# A nanobody against a Chloroflexota response regulator

## The starting interface

The starting design was a 116-residue nanobody (VHH) seated on a mostly helical face of a response regulator from Chloroflexota. All structures and outcomes here are predictions, with no measured affinities behind them.

Target sequence: MAKILIAEDERDIRDLISFTLRFAGHDVVSASNGEEAFEKALVEIPDLILMDVRMPRMTGYEACKRMKSEESVKMIPVVFLSAKGQESEVHQGLDAGAVEYILKPFSPDQLTERVRVLLDQYRK

Starting nanobody: QLQLVESGGGLVQAGGSLRLSCTASGSTVVMGWFRQGPGKEREFVAYIFWRGGSKYYADSVKGRFTISRDNAKNTLYLQMNSLKSEDTAVYYCAAIDERDPSNPVWGKGTRVTVSS

Predicted structure:
């Protein structure tokens, strides 16, 4: 079990990710934009952050960069959620300090397993 | 606390059909089916979301299984067609309670056995 922050502006995708991870036994905090994600990361101190590459108000790149400049949250692994065709944005996010990405679309089983592997790899 | 009661499991021959039901004692924001086969980990089968009625299926059941719900009866259904021996499992109903959305609720499960 871990605390996972997800940042995704599309409600259906946000709900799919949130409920999938809750069914897998995780505590999930959600955000609908990069600014909200940054603010919630400071309060919740999650074990893992899943963040969409493109979001309104503050992109995933900008949010990741801002998180990595904050001592309290800079060590938290950030993983991008990307769509086909967003490879340049993914590259920018990895340069900003994200550790990896997950390609959309994904099934609930694929998401559950990828998160398990990421938590094993980057937590502690 | 939200309660989930499954029914409809049983023995069926390969190629056959079976319909599972799950009645919830209260309001939910999402309901779904998971299954656990012999010696395997529990795996996702299907979700249905209360808002919009969006449905999601595991690749292994897509085209053969149909999830649906009757909101008036607070009842979730899984119609399973073209059953295969690999569908043999205990099937669990799961839900997220509208009043306690952080904690999934699980039914006790109903056994489905597909004989060749």
């Amino acid at each position: 079990m871990a605390k996972i922050l997800i940042a995704e502006d599309e409600r259906d995708i946000r709900d799919l990710i949130s409920f999938t991870l809750r069914f897998a036994g995780h505590d999930v905090v959600s955000a609908s934009n990069g600014e909200e994600a940054f603010e919630k990361a400071l309060v919740e101190i999650p074990d893992l952050i899943l963040m969409d590459v493109r979001m309104p108000r503050m992109t995933g790149y900008e949010a990741c960069k801002r998180m990595k400049s904050e001592e309290s949250v800079k060590m938290i692994p950030v993983v991008f959620l990307s769509a086909k065709g967003q490879e340049s944005e993914v590259h920018q996010g990895l340069d900003a300090g994200a550790v990896e990405y997950i390609l959309k679309p994904f099934s609930p089983d694929q998401l559950t397993e990828r998160v398990r592997v990421l938590l094993d790899q980057y937590r502690k | 606390q939200l309660q989930l009661v499954e029914s409809g499991g049983g023995l069926v021959q390969a190629g056959g059909s079976l319909r599972l039901s799950c009645t919830a004692s209260g309001s939910t924001v999402v309901m779904g089916w998971f299954r656990q086969g012999p010696g395997k980990e529990r795996e996702f089968v299907a979700y249905i979301f209360w808002r919009g009625g969006s449905k999601y299926y595991a690749d292994s059941v897509k085209g053969r299984f149909t999830i649906s719900r009757d909101n008036a009866k607070n009842t979730l259904y899984l119609q399973m067609n073209s059953l295969k021996s690999e569908d043999t499992a205990v099937y669990y109903c799961a839900a997220i309670d509208e009043r306690d959305p952080s904690n999934p609720v699980w039914g006790k499960g109903t056994r489905v056995t597909v004989s060749s």

Numbering is sequential along each chain, with no antibody scheme applied. Binder Val30, Phe34, Tyr47, Ala94, Ile96, Pro104 and Trp106 surrounded target Phe23, while binder Val29, Val30, Phe49 and Ile96 covered target Phe19. At one edge, binder Arg51 lay against target Arg11. At another, binder Phe44 rested on target Pro108 and Asp109.

Each variant carried mutations in the binder and was compared with the template, the best design up to that point.

## Around target Arg22 and Phe19

Mutating proline 101 to glutamate was predicted to be advantageous, and the variant became the template. In the third binding loop (CDR3), the proline had only grazed target Arg22, whereas the glutamate made a backbone hydrogen bond to it. Removing the ring may have let the loop adjust, and a negative charge suits an arginine neighbour.

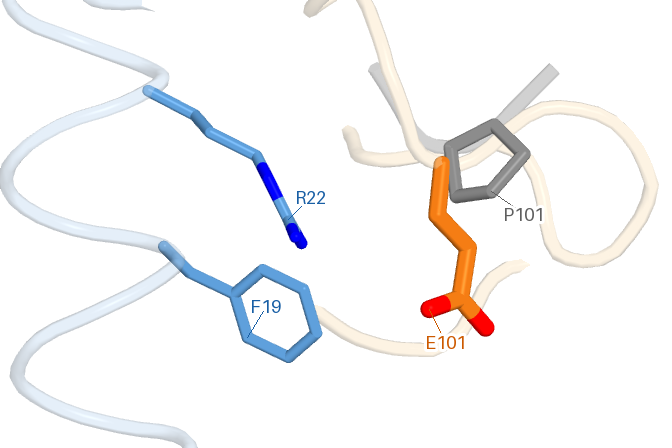
Proline 101 to glutamate beside target Phe19 and Arg22, with the old side chain gray, the new one orange and target residues blue. Throughout, dashed lines are the polar contacts of just the one model drawn; the discussion ignores those that don't recur across predictions.

Valine 29 to threonine, paired with serine 102 to threonine, was predicted to be damaging. Position 29 lost most of its contact with target Phe19, while 102 stayed at the fringe of target Arg22. A hydroxyl probably suits the aromatic ring less than a methyl does, although neither mutation was tested alone.

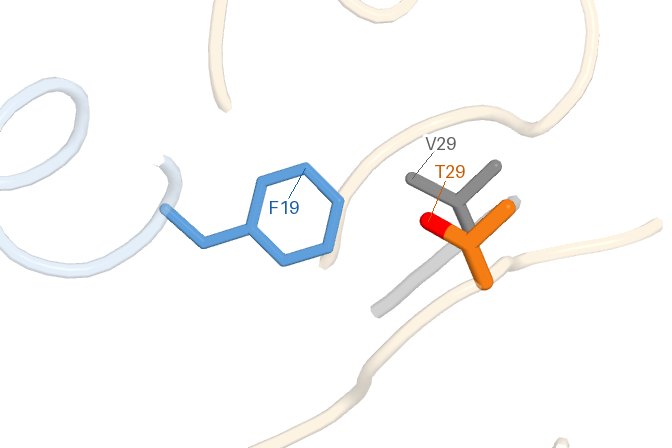
Valine 29 to threonine beside target Phe19.

## CDR2 and the charged edge

Changing arginine 51 to aspartate was predicted to be severely damaging. The arginine had lain against target Arg11 despite their shared charge, so an acid might have seemed a better partner. Yet the variant had no reliable bound arrangement. The short carboxylate may have been repelled by nearby target Asp12 and Asp15.

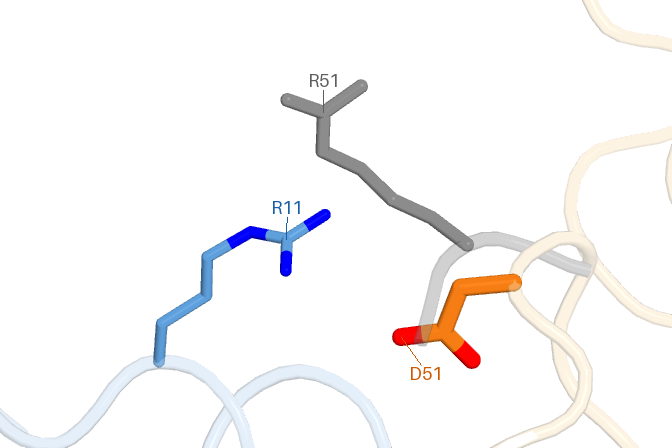
Arginine 51 to aspartate beside target Arg11.

Lysine 55 to threonine was predicted to be tolerated, with essentially no change. Neither side chain made lasting contact with the target, and the template kept its lysine.

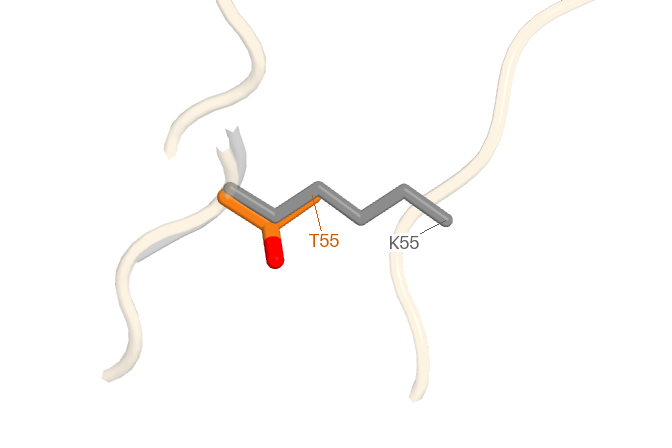
Lysine 55 to threonine, with no target residue near enough to draw.

For glycine 52 to asparagine, the predicted effect was advantageous. Glycine had made no stable contact, while asparagine formed a hydrogen bond to target Asp12, plausibly because its amide offered the carboxylate a donor. The mutation was carried forward.

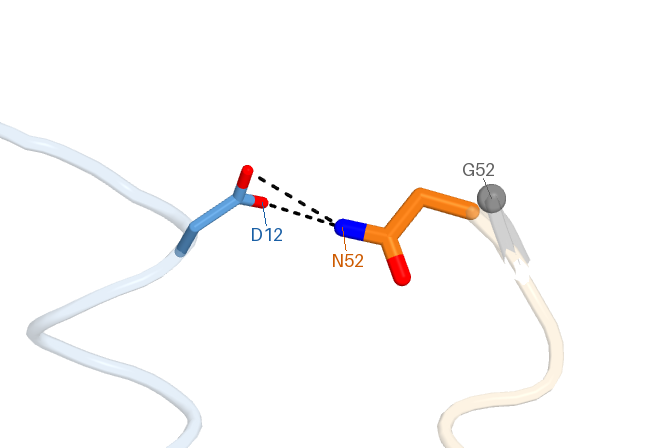
Glycine 52 to asparagine beside target Asp12.

## The loops over target Phe19

A variant combining valine 29 to leucine, phenylalanine 49 to proline and proline 104 to alanine was predicted to be severely damaging. The original residues had together covered target Asp15, Leu16, Phe19, Arg22 and Phe23, and the variant could not be placed on the target with confidence. Proline at 49 removed a broad aromatic surface and may have distorted the backbone, but the three effects could not be separated.

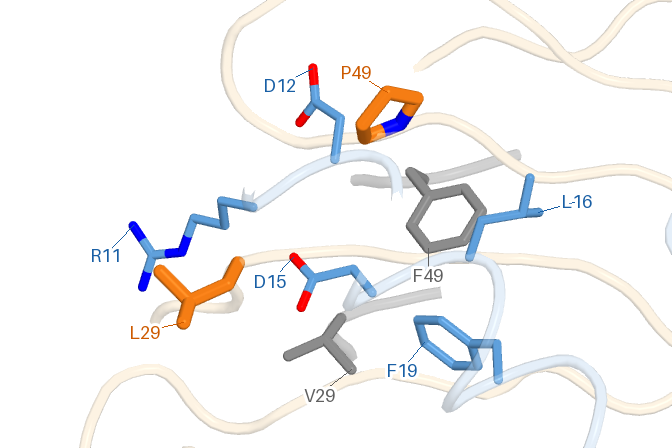
Phenylalanine 49 to proline and valine 29 to leucine, with target Arg11, Asp12, Asp15, Leu16 and Phe19.

Glutamate 101 to tyrosine was predicted to be damaging. Both residues touched target Phe19 and made the backbone hydrogen bond to target Arg22, and binder Ile96 even gained contact with that arginine. The contacts therefore did not explain the result, though losing a negative charge there may have mattered.

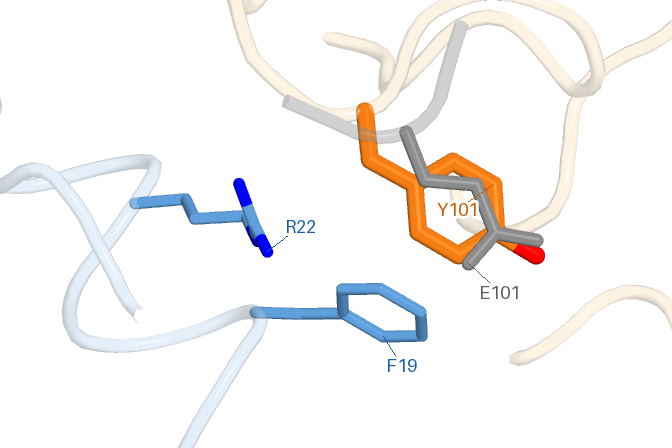
Glutamate 101 to tyrosine beside target Phe19 and Arg22.

## Around target Asp12 and Asp15

Serine 54 to arginine was predicted to be tolerated, bringing neither gain nor loss. The serine had no persistent contact, and the longer arginine only brushed target Asp12. The template stayed as it was.

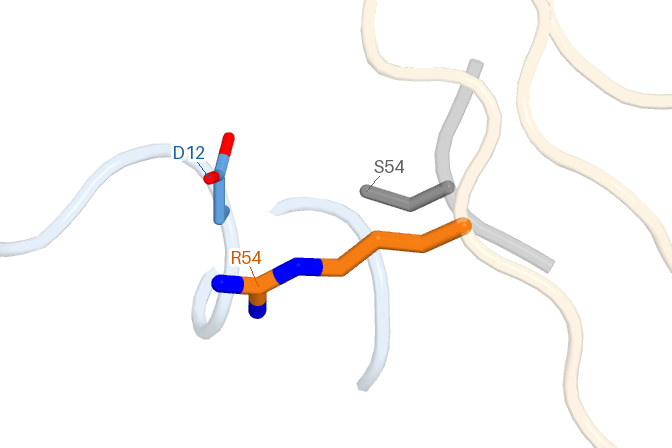
Serine 54 to arginine beside target Asp12.

The predicted effect of arginine 51 to leucine was damaging. In this template the arginine both lay against target Arg11 and formed a salt bridge with target Asp12, and leucine kept neither interaction. Contacts also shifted around target Asp109 and Phe19, but the simplest reading was that a hydrophobic side chain offered little to this charged edge.

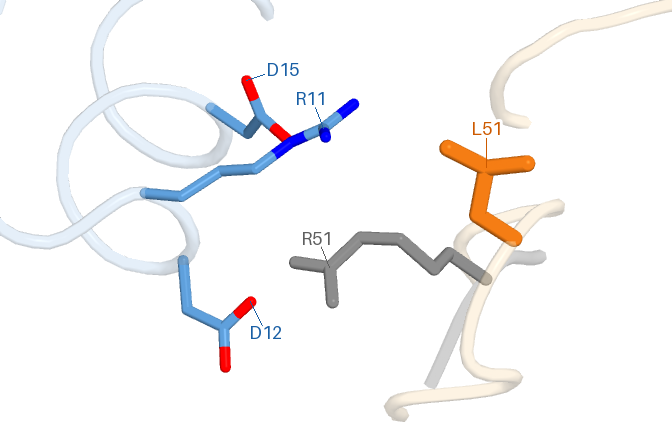
Arginine 51 to leucine beside target Arg11, Asp12 and Asp15.

Together, valine 29 to tyrosine and tyrosine 56 to valine were predicted to be damaging. Position 29 left target Phe19 for a hydrogen bond with target Asp15. The smaller residue at 56 still reached target Pro108 but lost target Leu16, and binder Glu101 also came away from target Phe19. The new polar contact apparently did not make up for the lost hydrophobic packing.

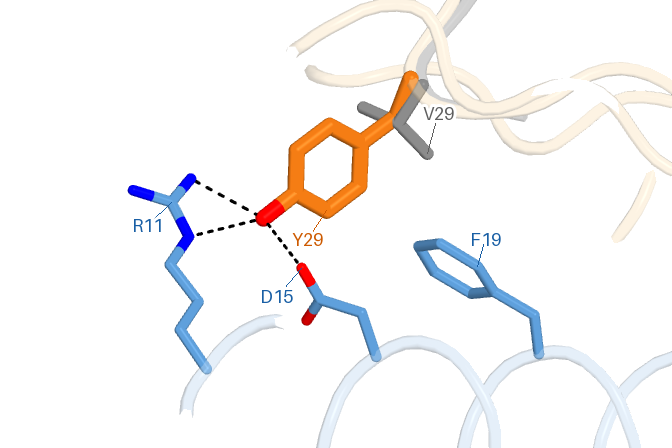
Valine 29 to tyrosine with target Arg11, Asp15 and Phe19.

## Along the helix from target Arg11 to Phe23

Serine 54 to arginine, this time with isoleucine 96 to tyrosine, was predicted to be advantageous, and both mutations entered the template. The tyrosine kept the isoleucine's contacts with target Phe19 and Phe23, extended to target Arg22 and hydrogen-bonded to its backbone. Binder Arg54 again only skimmed target Asp12. Since it had been neutral alone, the tyrosine probably supplied the gain.

Elsewhere, binder Asp59 gained a backbone hydrogen bond to target Asp109, while binder Phe44, Glu101 and Pro104 each gave up some packing.

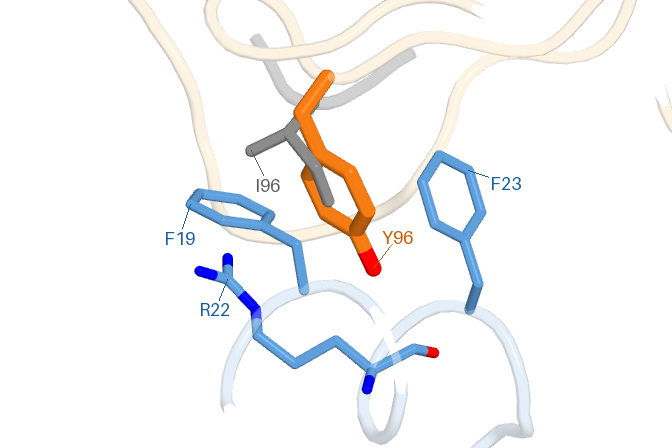
Isoleucine 96 to tyrosine with target Phe19, Arg22 and Phe23.

Arginine 51 to glutamine with asparagine 52 to tyrosine was predicted to be strongly damaging. The glutamine found no stable partner, and the tyrosine only just reached target Arg11. Target Asp12 thus lost both the salt bridge and the hydrogen bond from this pair. That probably outweighed a new hydrogen bond from binder Tyr47 to the backbone of target Leu16.

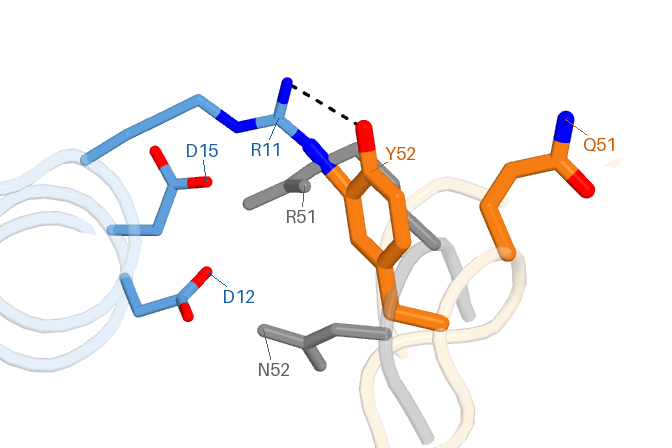
Arginine 51 to glutamine and asparagine 52 to tyrosine, with target Arg11, Asp12 and Asp15.

Mutating tryptophan 50 to threonine was predicted to be tolerated, making no clear difference, and was not carried forward. Although position 50 sat between two interface residues, neither side chain steadily engaged the target. Nearby, binder Tyr47 shifted its packing from target Leu16 to target Thr20.

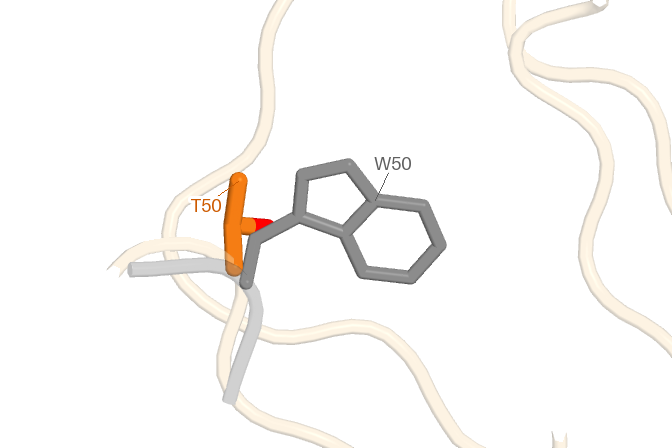
Tryptophan 50 to threonine, with no target residue close enough to show.

Returning tyrosine 96 to isoleucine, alongside asparagine 103 to leucine, was predicted to be damaging. Position 96 lost its packing and hydrogen bond with target Arg22, while 103 had no lasting contact in either form. Binder Asp59 also lost its bond to target Asp109. A new salt bridge from binder Arg51 to target Asp15 and restored packing by binder Phe44 and Pro104 apparently did not compensate. This fitted a preference for tyrosine at 96, though the leucine could have contributed.

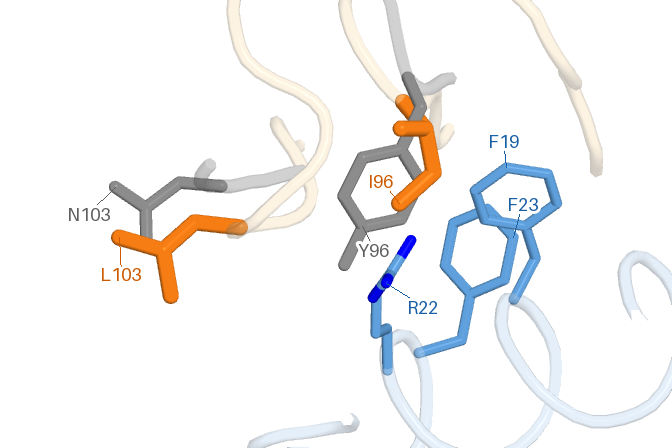
Tyrosine 96 to isoleucine and asparagine 103 to leucine, with target Phe19, Arg22 and Phe23.

The combination of tyrosine 47 to phenylalanine, arginine 51 to histidine and asparagine 52 to arginine was predicted to be advantageous and became the template. The histidine made no steady contact, but the new arginine at 52 took over the packing against target Arg11 and the salt bridge to target Asp12. This suggested that either position could supply the positive charge.

At 47, phenylalanine replaced the hydrogen bond to target Thr20 with packing, kept target Leu16 and Phe23, and lost target Pro108. Binder Asp59 gained a hydrogen bond to target Ser107. No single mutation could be credited with the improvement.

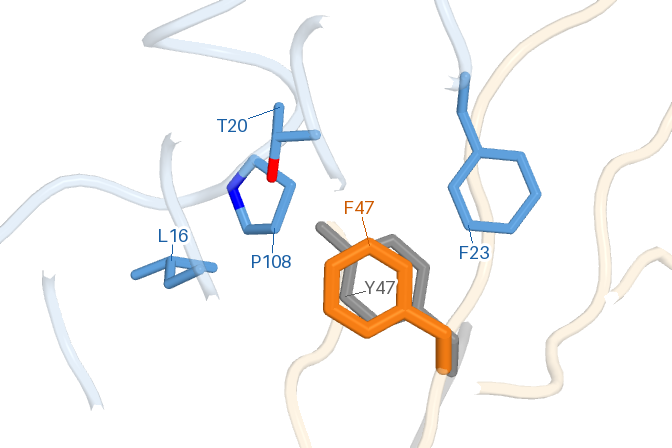
Tyrosine 47 to phenylalanine with target Leu16, Thr20, Phe23 and Pro108.

## The base of CDR3

Alanine 95 to valine was predicted to be severely damaging. Both residues made only glancing contact with target Phe23, and the changes appeared farther away. Binder Phe49 lost target Leu16, binder Tyr56 lost target Pro108, and binder Asp59 lost its bond to target Ser107. Target Asp109 gained a backbone hydrogen bond from binder Phe44 but also came near the like-charged binder Glu43. The extra bulk may have altered how the whole nanobody sat.

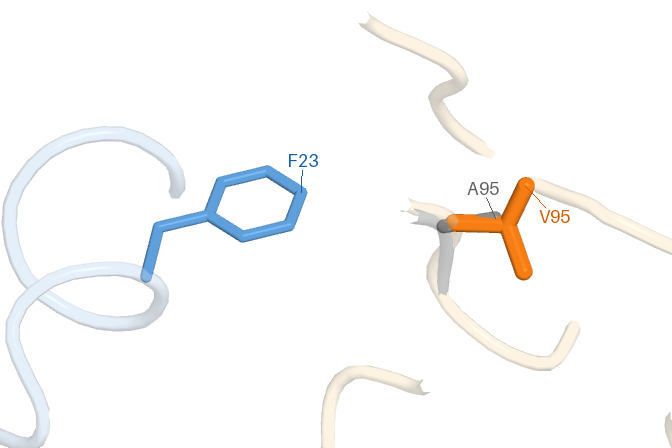
Alanine 95 to valine beside target Phe23.

With alanine 95 to tyrosine, the predicted effect was also severely damaging. Where the alanine had sat at the margin of target Phe23, the tyrosine variant gave no dependable bound structure. Together with the valine result, this suggested that the position had little spare room.

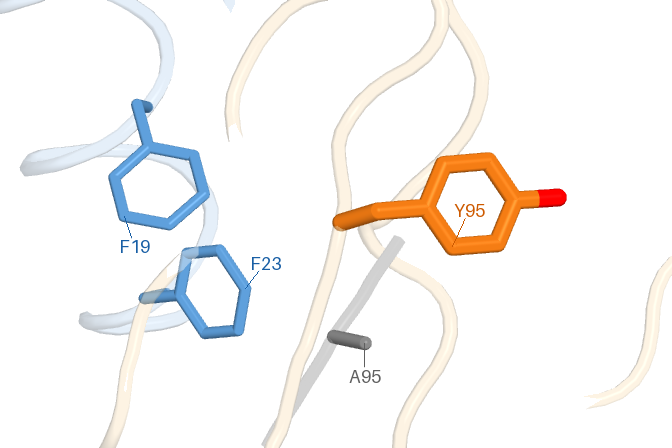
Alanine 95 to tyrosine with target Phe19 and Phe23.

## The whole interface

The best design was the template that acquired Phe47, His51 and Arg52 while retaining Arg54, Tyr96 and Glu101. Relative to the start, this set of mutations was predicted to be strongly advantageous, and the interface was modelled with confidence.

Final nanobody: QLQLVESGGGLVQAGGSLRLSCTASGSTVVMGWFRQGPGKEREFVAFIFWHRGRKYYADSVKGRFTISRDNAKNTLYLQMNSLKSEDTAVYYCAAYDERDESNPVWGKGTRVTVSS

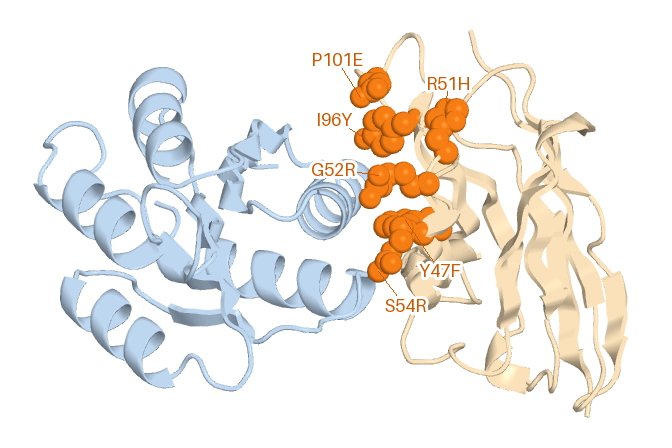
The final complex, with the target pale blue, the binder pale orange and side chains that differ from the start as orange spheres.

The predictions favored a hydrophobic cover over target Leu16, Phe19 and Phe23. The binder supplied aromatic rings at 34, 47, 49, 56 and 106, with compact nonpolar residues at 29, 30, 94 and 104. Tyrosine appeared to suit 96 because it joined this cover while bonding to the backbone of target Arg22.

Around that core, they favored complementary polar groups. Binder Glu101 formed a salt bridge with target Arg22 in the final model. Target Asp12 was best served by an arginine at binder position 51 or 52, and in the final model it also paired with binder Arg54. At the other edge, binder Phe44 and Tyr56 rested on target Pro108, and binder Asp59 hydrogen-bonded to target Ser107 and Gln110.

Binder positions 50 and 55 each accepted threonine. The predictions disfavored enlarging Ala95, exchanging Glu101 for tyrosine, combinations that thinned the hydrophobic cover, and leaving both 51 and 52 without an arginine.